# Mutations in a minibinder against a Pseudomonadota FAD-binding domain-containing protein

Target sequence, possibly one domain of the protein: MPVKEWDVIIVGAGLAGLALARLLRPRCRVLILERRVKPADGPRIGESLPGAASVLLQELGLLERFLSASHRVRGSALSIWDQETPIWQDALRDPSGPGWLLDRRAFDQLLYEGAIEAGVTIHTGCRQTEITRLNNGWQVHLSPEETTHKAPVLIDASGRSSAIARALGLKRLADDNLLCLYTFLKCRREDKDATLRTCADEHGWWYTVQIPQGKRVLAYHLDSTDPLWRQLRYPEHFLDYAKRLPFIADIIQEQSSEALKLHPAGTAMLDISNLSQAGKGFLAIGDALITFDPISSQGMFHALATAASAAKAIKAGFPENKKALESFQAEMLNVCQRYLKHLHITYSGPERFSHHPFWSNRCEMTPQAYR

Starting 66-residue minibinder: MKKLSDMLTEEQRKEKEELLSKLGPNRRVHEQIGEYYLENVTKEEAKKFLDYLRAAVEYYKENFGN

In silico complex, binder last:
Amino acid sequence: MPVKEWDVIIVGAGLAGLALARLLRPRCRVLILERRVKPADGPRIGESLPGAASVLLQELGLLERFLSASHRVRGSALSIWDQETPIWQDALRDPSGPGWLLDRRAFDQLLYEGAIEAGVTIHTGCRQTEITRLNNGWQVHLSPEETTHKAPVLIDASGRSSAIARALGLKRLADDNLLCLYTFLKCRREDKDATLRTCADEHGWWYTVQIPQGKRVLAYHLDSTDPLWRQLRYPEHFLDYAKRLPFIADIIQEQSSEALKLHPAGTAMLDISNLSQAGKGFLAIGDALITFDPISSQGMFHALATAASAAKAIKAGFPENKKALESFQAEMLNVCQRYLKHLHITYSGPERFSHHPFWSNRCEMTPQAYR
Amino acid sequence: MKKLSDMLTEEQRKEKEELLSKLGPNRRVHEQIGEYYLENVTKEEAKKFLDYLRAAVEYYKENFGN
């Protein structure tokens, strides 16, 4: 029986996987394998998309449809961080544009539809995949479907877990215990405040902003080893704790909350210099390659940007063209280095909290990339 | 109806159009931004938008130009 053959197999139908697949069409025959039967429901942390993403959306041929959707143009930022007084950052300060606060369902659907329209084959509900390294490619066997697929290029787009890279023996540099607790508040109709607010405190930092559909995200980031999170996972305790800070209380008063959600949020990355240890024709993109701390607001941008970089490498002749891999790695290492420098500066900013474990640990913490 | 273009001189309108033309496919993005920030436009705010467009053109030339 003939095995189905592809040019690229992508594991994961998140933003990065969908974007890469569309960028490779029609030049490449592309298969996406997705574990979930249905897309994740509800908003997720990181609804903020920087203005620089517009160039990537244009490259995808999706910019006009994106601009026609219900996304909100991001406003100015107001932060209590280095100083105890609010510091204003104007929305127009960024020459790439202020960016957007996304309707994530609409955005995820746009990327999904974009891949389908480009002729990408997506298999959902793939519960069990067996990956075999061949001389010049990869074989993926799906159970219980009992189907076999081959391609010279295999892409890990599985998200923070880096599931395929780890199964192939690559190491993750993961020692950041950052945890995000968040909920969505129902806004009053009169509330038109598009300002992003961030606020540092002794145990971590707050983030809040209006998002589409009359909702406001309220998030708190702390260390998972801090027992405070156990108290805060209850909505009334979470809101009471937020209201200790006048800067946050001022903007969230008299709003009802949805149930709290909790997830790991810290920096994680693969050893980018050693991707070839997985085998010829392997790359990782999006969170599978580098997961960014939410303080950067860069996760969705980098999902699209790593997809674009991987597409460029494949079109340049990866894996046969060794310079294509080297260029991809050099680009990603530069991204990591700039990110880690910025992260260090950011977490060193509130000197008034330098004696508190959350802040002192993050000033001294070596991100996974040191390895 | 106070639109951003109503607060610009003829010379400034010309400059606005020149700058927007240099943004290619991204022109609509920056037009939308201007429309969004038209809440209480003054001559100072209109000039700020032109300064922003100048910076946007340089940014895209440096990072995505061709």

The target site combined a helical patch, including Val55, Leu63 and Leu67, with loops bearing Val73, Ala91, Leu92, Pro95, Pro98 and Trp100. The binder met this largely nonpolar surface mainly through its second and third helices. All structures and effects on binding described here were computed, not measured.

## Tyr52Phe and Ala56Val

The first mutant altered two residues in binder helix 3: Tyr52, which lay against target Leu92, Pro95 and Gly97, and Ala56, which grazed Pro95. By the model, it was less likely to bind than the starting design, which remained the current lead. No reliable pose emerged, so neither the lost hydroxyl nor the added bulk could be singled out.

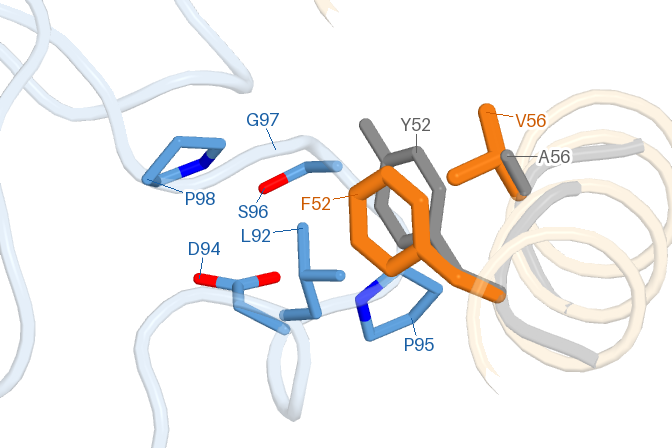
Tyr52Phe and Ala56Val are overlaid on the earlier pose, with old side chains gray, new ones orange, and target residues, including Leu92, Pro95 and Gly97, blue. Only one of the repeated predictions is pictured each time, with dashes for its possible hydrogen bonds; some don't hold up in repeat predictions, and the text doesn't count them.

## Asn26Met

Asn26, in binder helix 2, made only glancing contact with target Ser54, Val55, Gln58 and Leu63. Methionine here made predicted binding far more likely, and this mutant became the current lead. Met26 settled against all four residues, while binder Tyr37 gained contact with target Gly75. A flexible, nonpolar side chain probably filled this patch better than a short, polar amide.

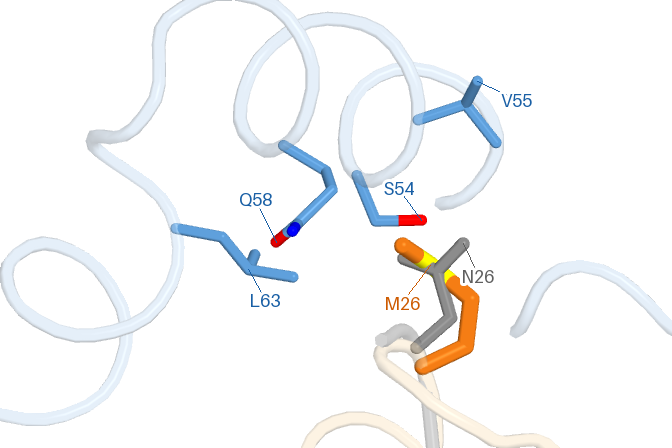
Asn26Met is shown beside target Ser54, Val55, Gln58 and Leu63.

## Ser21Asp

Aspartate replaced Ser21, a binder helix 1 residue with no lasting target contact. The modelled likelihood of binding hardly moved, and serine stayed. Asp21 also lay clear of the target, which probably made its charge unimportant.

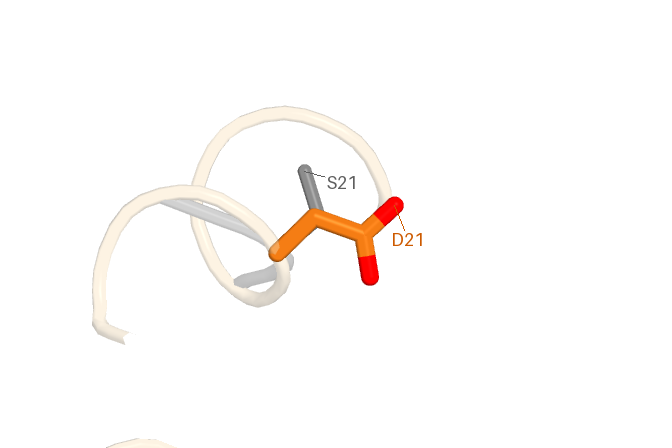
Ser21Asp is shown with no target residue close enough to draw.

## Met26Phe

The binder's Met26, resting on target Ser54, Val55, Gln58 and Leu63, became phenylalanine. The model found this mutant about as likely to bind as the current lead, so methionine was retained. The ring met the same residues, suggesting that nonpolar bulk mattered more than exact shape.

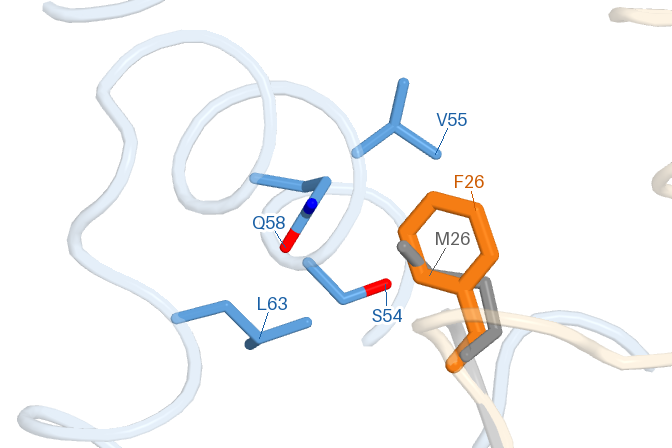
Met26Phe is shown against target Ser54, Val55, Gln58 and Leu63.

## Thr9Ser and Ile33Tyr

This mutant changed binder Thr9, a loop residue without steady target contact, and Ile33, which touched target Pro98 from helix 2. It was more likely to bind, by the model, and both mutations entered the current lead.

Tyr33 kept the Pro98 contact, reached target Gly75 and Ala91, and hydrogen-bonded to Ser76 and the Ala91 backbone. The binder also shifted: its Pro25 moved from target Gln58 to Glu64, and its Met26 exchanged target Val55 and Gln58 for Leu67 and Trp100. Tyrosine, offering these loops both a ring and a hydroxyl, was the likelier cause, although neither mutation was tested alone.

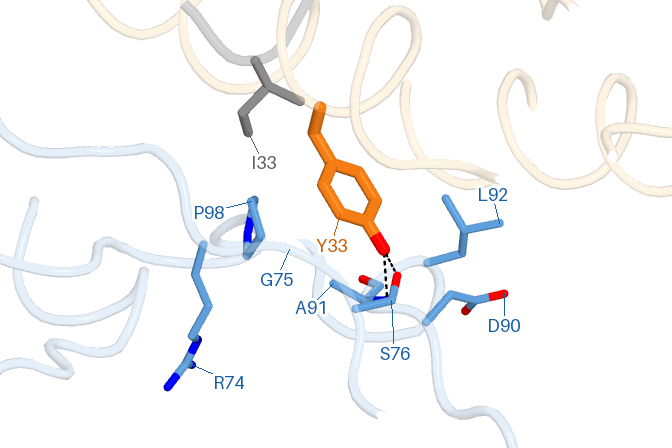
Ile33Tyr is shown among target residues including Gly75, Ser76, Ala91 and Pro98.

## Phe64Trp

Tryptophan replaced Phe64 of binder helix 3, which by now contacted target Ser54, Val55, Gln58 and Leu63. Binding became less likely in the model, and the mutation was dropped. Trp64 had the same partners, so the contacts did not explain the loss; the larger ring may have fitted less comfortably.

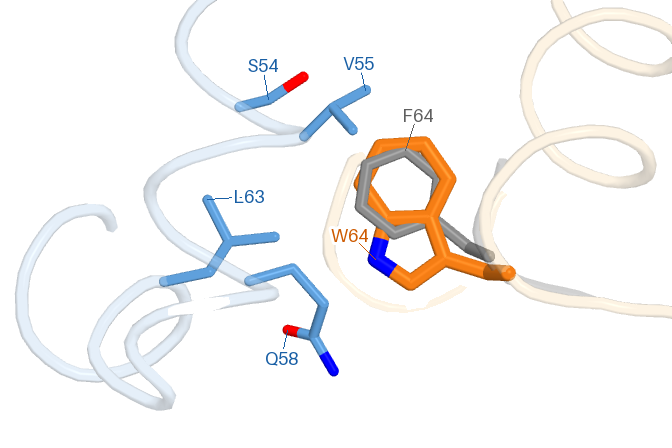
Phe64Trp is shown beside target Ser54, Val55, Gln58 and Leu63.

## Pro25Ser and Val29Asp

Two binder residues changed together: loop residue Pro25, which touched target Glu64, and Val29 of helix 2, which nestled against target Val73, Pro98 and Trp100. The mutant was predicted to be far less likely to bind and was set aside. It could not be placed reliably on the target. Burying a charge among nonpolar residues was a plausible cause, but losing proline's rigidity may also have mattered.

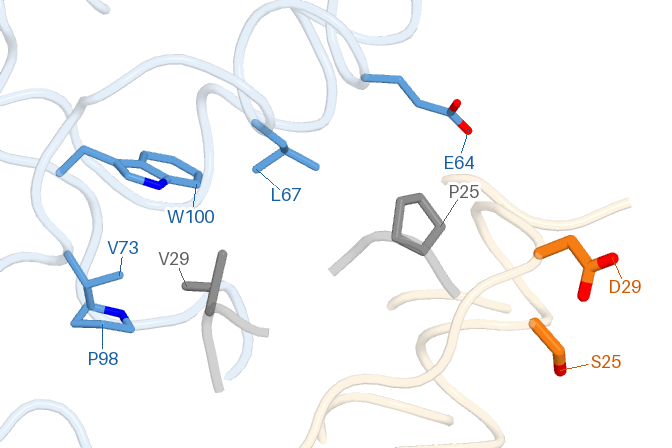
Val29Asp and Pro25Ser are overlaid on the earlier pose near target Glu64, Leu67, Val73, Pro98 and Trp100.

## Gln32Val

Gln32, which leaned on target Val73 from binder helix 2, became valine. The computed likelihood of binding fell sharply, so glutamine stayed. Val32 contacted target Leu67 and Trp100 in a shifted pose, while binder Met26 lost both and, like Pro25, returned to its earlier partners. A short, beta-branched side chain may have suited both the helix and the reach to Val73 poorly.

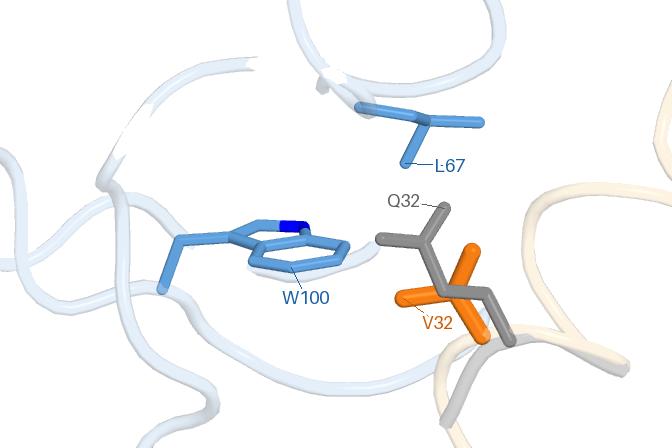
Gln32Val is shown near target Leu67 and Trp100, with the old binder laid onto the new pose.

## Leu38Tyr and Ala55Val

This pair replaced binder Leu38, a loop residue against target Leu92, and Ala55, which brushed target Pro95 from helix 3. The model judged binding far less likely, and neither mutation was kept. No dependable pose was found. Both side chains grew, so crowding at either position was possible.

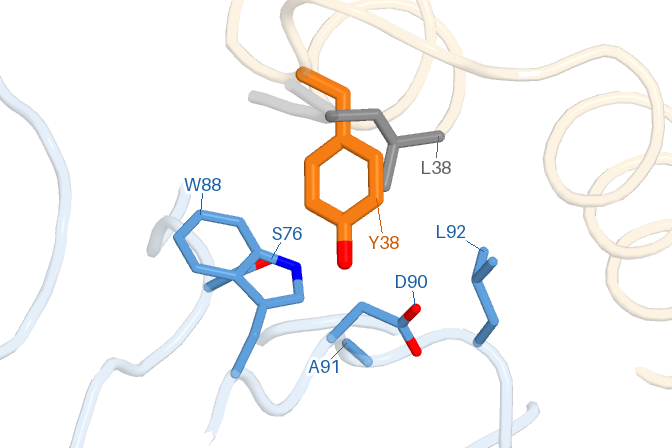
Leu38Tyr is overlaid on the earlier pose near target Ser76, Trp88, Asp90, Ala91 and Leu92.

## Ala55Phe

Binder Ala55, only just in contact with target Pro95, was next changed alone. With phenylalanine, the design was far less likely to bind, by the model, and alanine remained. Phe55 pressed on Pro95, but the pose moved: binder Arg28 formed a salt bridge with target Glu64, while binder Met26 lost target Leu67 and Trp100. The ring probably levered the binder out of a better fit.

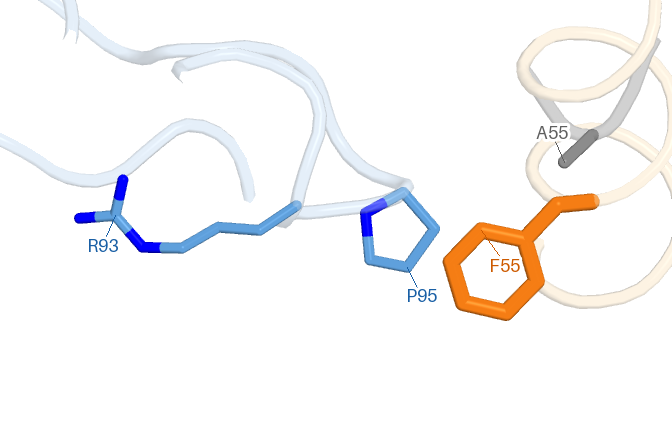
Ala55Phe is shown beside target Arg93 and Pro95.

## Gln32Glu

Glutamate replaced binder Gln32 next to target Val73. Predicted binding was about equally likely, and the current lead stood. Glu32 preserved the Val73 contact, which, taken with the valine result, suggested that shape mattered more here than charge.

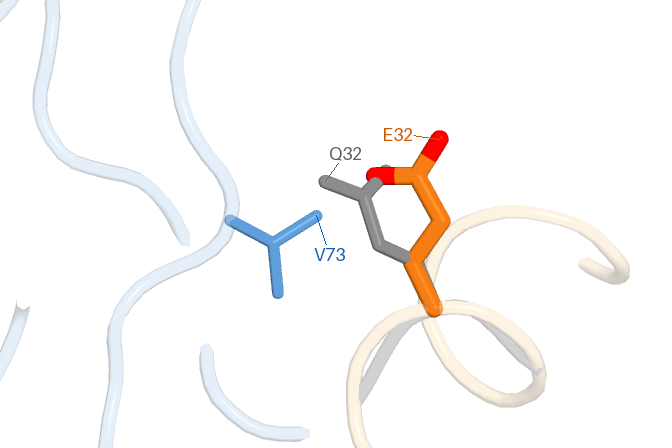
Gln32Glu is shown beside target Val73.

## Leu38Met and Phe64Tyr

These mutations altered binder Leu38, on target Leu92, and binder Phe64, on target Ser54, Val55, Gln58 and Leu63. Together they made binding far less likely in the model and were discarded. Met38 had no steady contact, Tyr64 retained only Val55, and binder Pro25 and Met26 slid back to their earlier partners. Either the lost leucine contact or a hydroxyl on the helical patch could have been responsible.

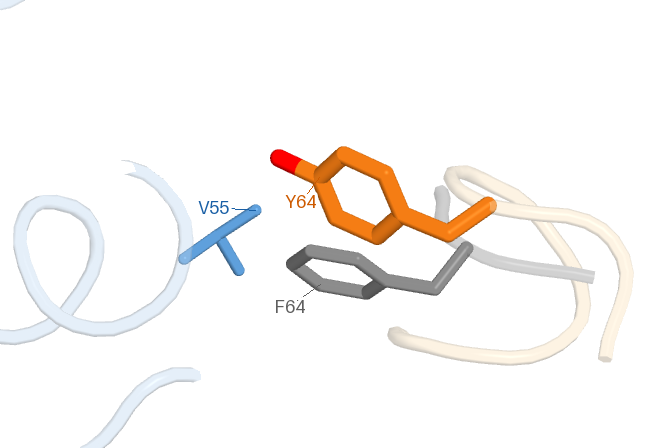
Phe64Tyr is shown beside target Val55, with the old binder laid onto the new pose.

## Glu39Lys

This mutation reversed the charge of Glu39, a binder loop residue with no persistent target contact. By the model, the mutant was far less likely to bind, and it was not adopted. Lys39 found no partner either, yet the pose shifted and binder Met26 left target Leu67 and Trp100. Local contacts did not explain this; a longer-range effect of the positive charge was possible.

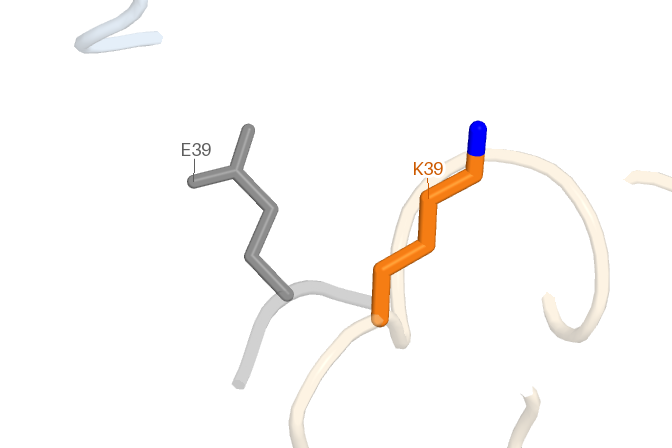
Glu39Lys is shown with the old binder laid onto the new pose and no target residue close enough to draw.

## Tyr33Ala and Ala55Met

Binder Tyr33, with its ring contacts and hydrogen bonds around target Ser76 and Ala91, became alanine, while binder Ala55, skimming target Pro95, became methionine. The predicted chance of binding declined, leaving the current lead in place. Ala33 touched only target Pro98, Met55 grazed target Leu92 and Pro95, and binder Pro25 and Met26 reverted to their earlier partners. Losing tyrosine's interactions, adding bulk at position 55, or both could have caused the decline.

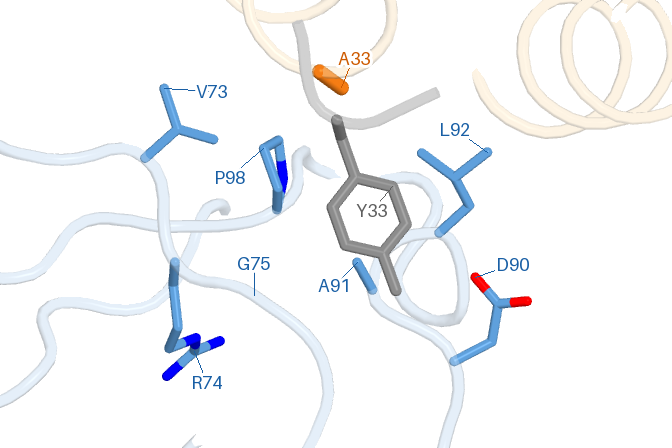
Tyr33Ala is shown among target residues including Gly75, Ala91 and Pro98.

## Glu39Met

Methionine replaced binder Glu39, which had no regular target partner. The mutant was about as likely to bind, by the model, and glutamate was kept. Met39 reached target Trp88 without evident benefit. Removing the negative charge thus seemed harmless, pointing to lysine's positive charge as the earlier problem.

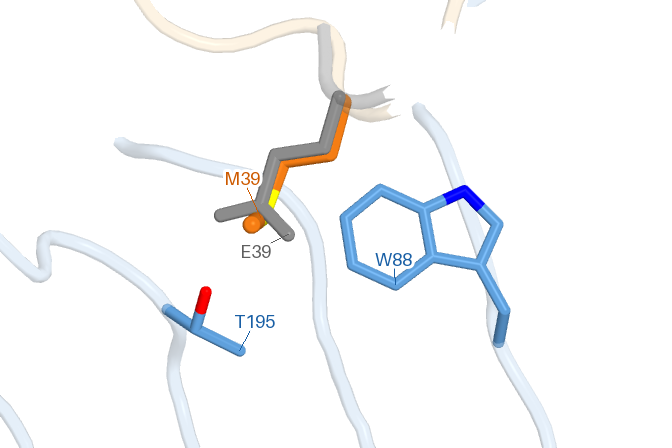
Glu39Met is shown near target Trp88 and Thr195.

## Tyr37Trp and Glu45Phe

This mutant changed Tyr37 of binder helix 2, which hydrogen-bonded to target Arg72 and lay against Val73, Gly75 and Ala194, and Glu45 of binder helix 3, which brushed target Leu92. Modelled binding became far less likely, and neither mutation was carried forward. Trp37 contacted target Val73 and Ala91 without the hydrogen bond, Phe45 rested on Leu92, and the shifted binder's Met26 lost target Leu67 and Trp100. Either larger side chain may have displaced it.

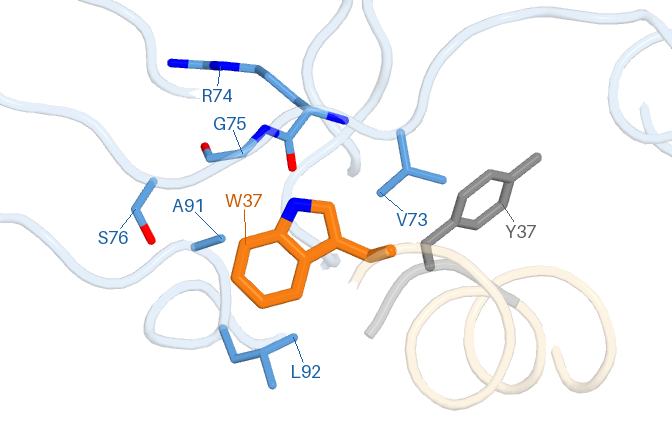
Tyr37Trp is shown near target residues including Val73, Gly75 and Ala91, with the old binder laid onto the new pose.

## The resulting design

The best design carried Thr9Ser, Asn26Met and Ile33Tyr. By the model, it was far more likely to bind than the starting design, and its interface was predicted with confidence.

Final sequence: MKKLSDMLSEEQRKEKEELLSKLGPMRRVHEQYGEYYLENVTKEEAKKFLDYLRAAVEYYKENFGN

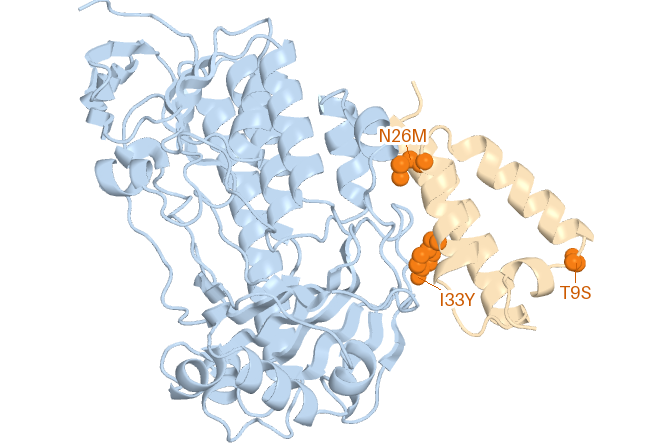
The whole final complex is shown with the target pale blue, the binder pale orange, and side chains that differ from the start as orange spheres.

## What this target wanted from a binder

On the target's helical patch, the predictions favored a large nonpolar residue at binder position 26, either methionine or phenylalanine, and phenylalanine over tryptophan at 64. Against the target's loops, they favored designs with Tyr33, which combined ring contacts with hydrogen bonds, and glutamine or glutamate at 32. Binder Val29, Tyr37, Leu38 and Tyr52 also carried the interface and appeared worth preserving, though each was changed only alongside another residue.

The predictions disfavored bulk at binder position 55, valine at 32, lysine at 39 and, less certainly, a charge at 29. New contacts alone were a poor guide: several mutants gained some while pulling binder Met26 off target Leu67 and Trp100, and every mutant that showed this shift was less likely to bind in the model.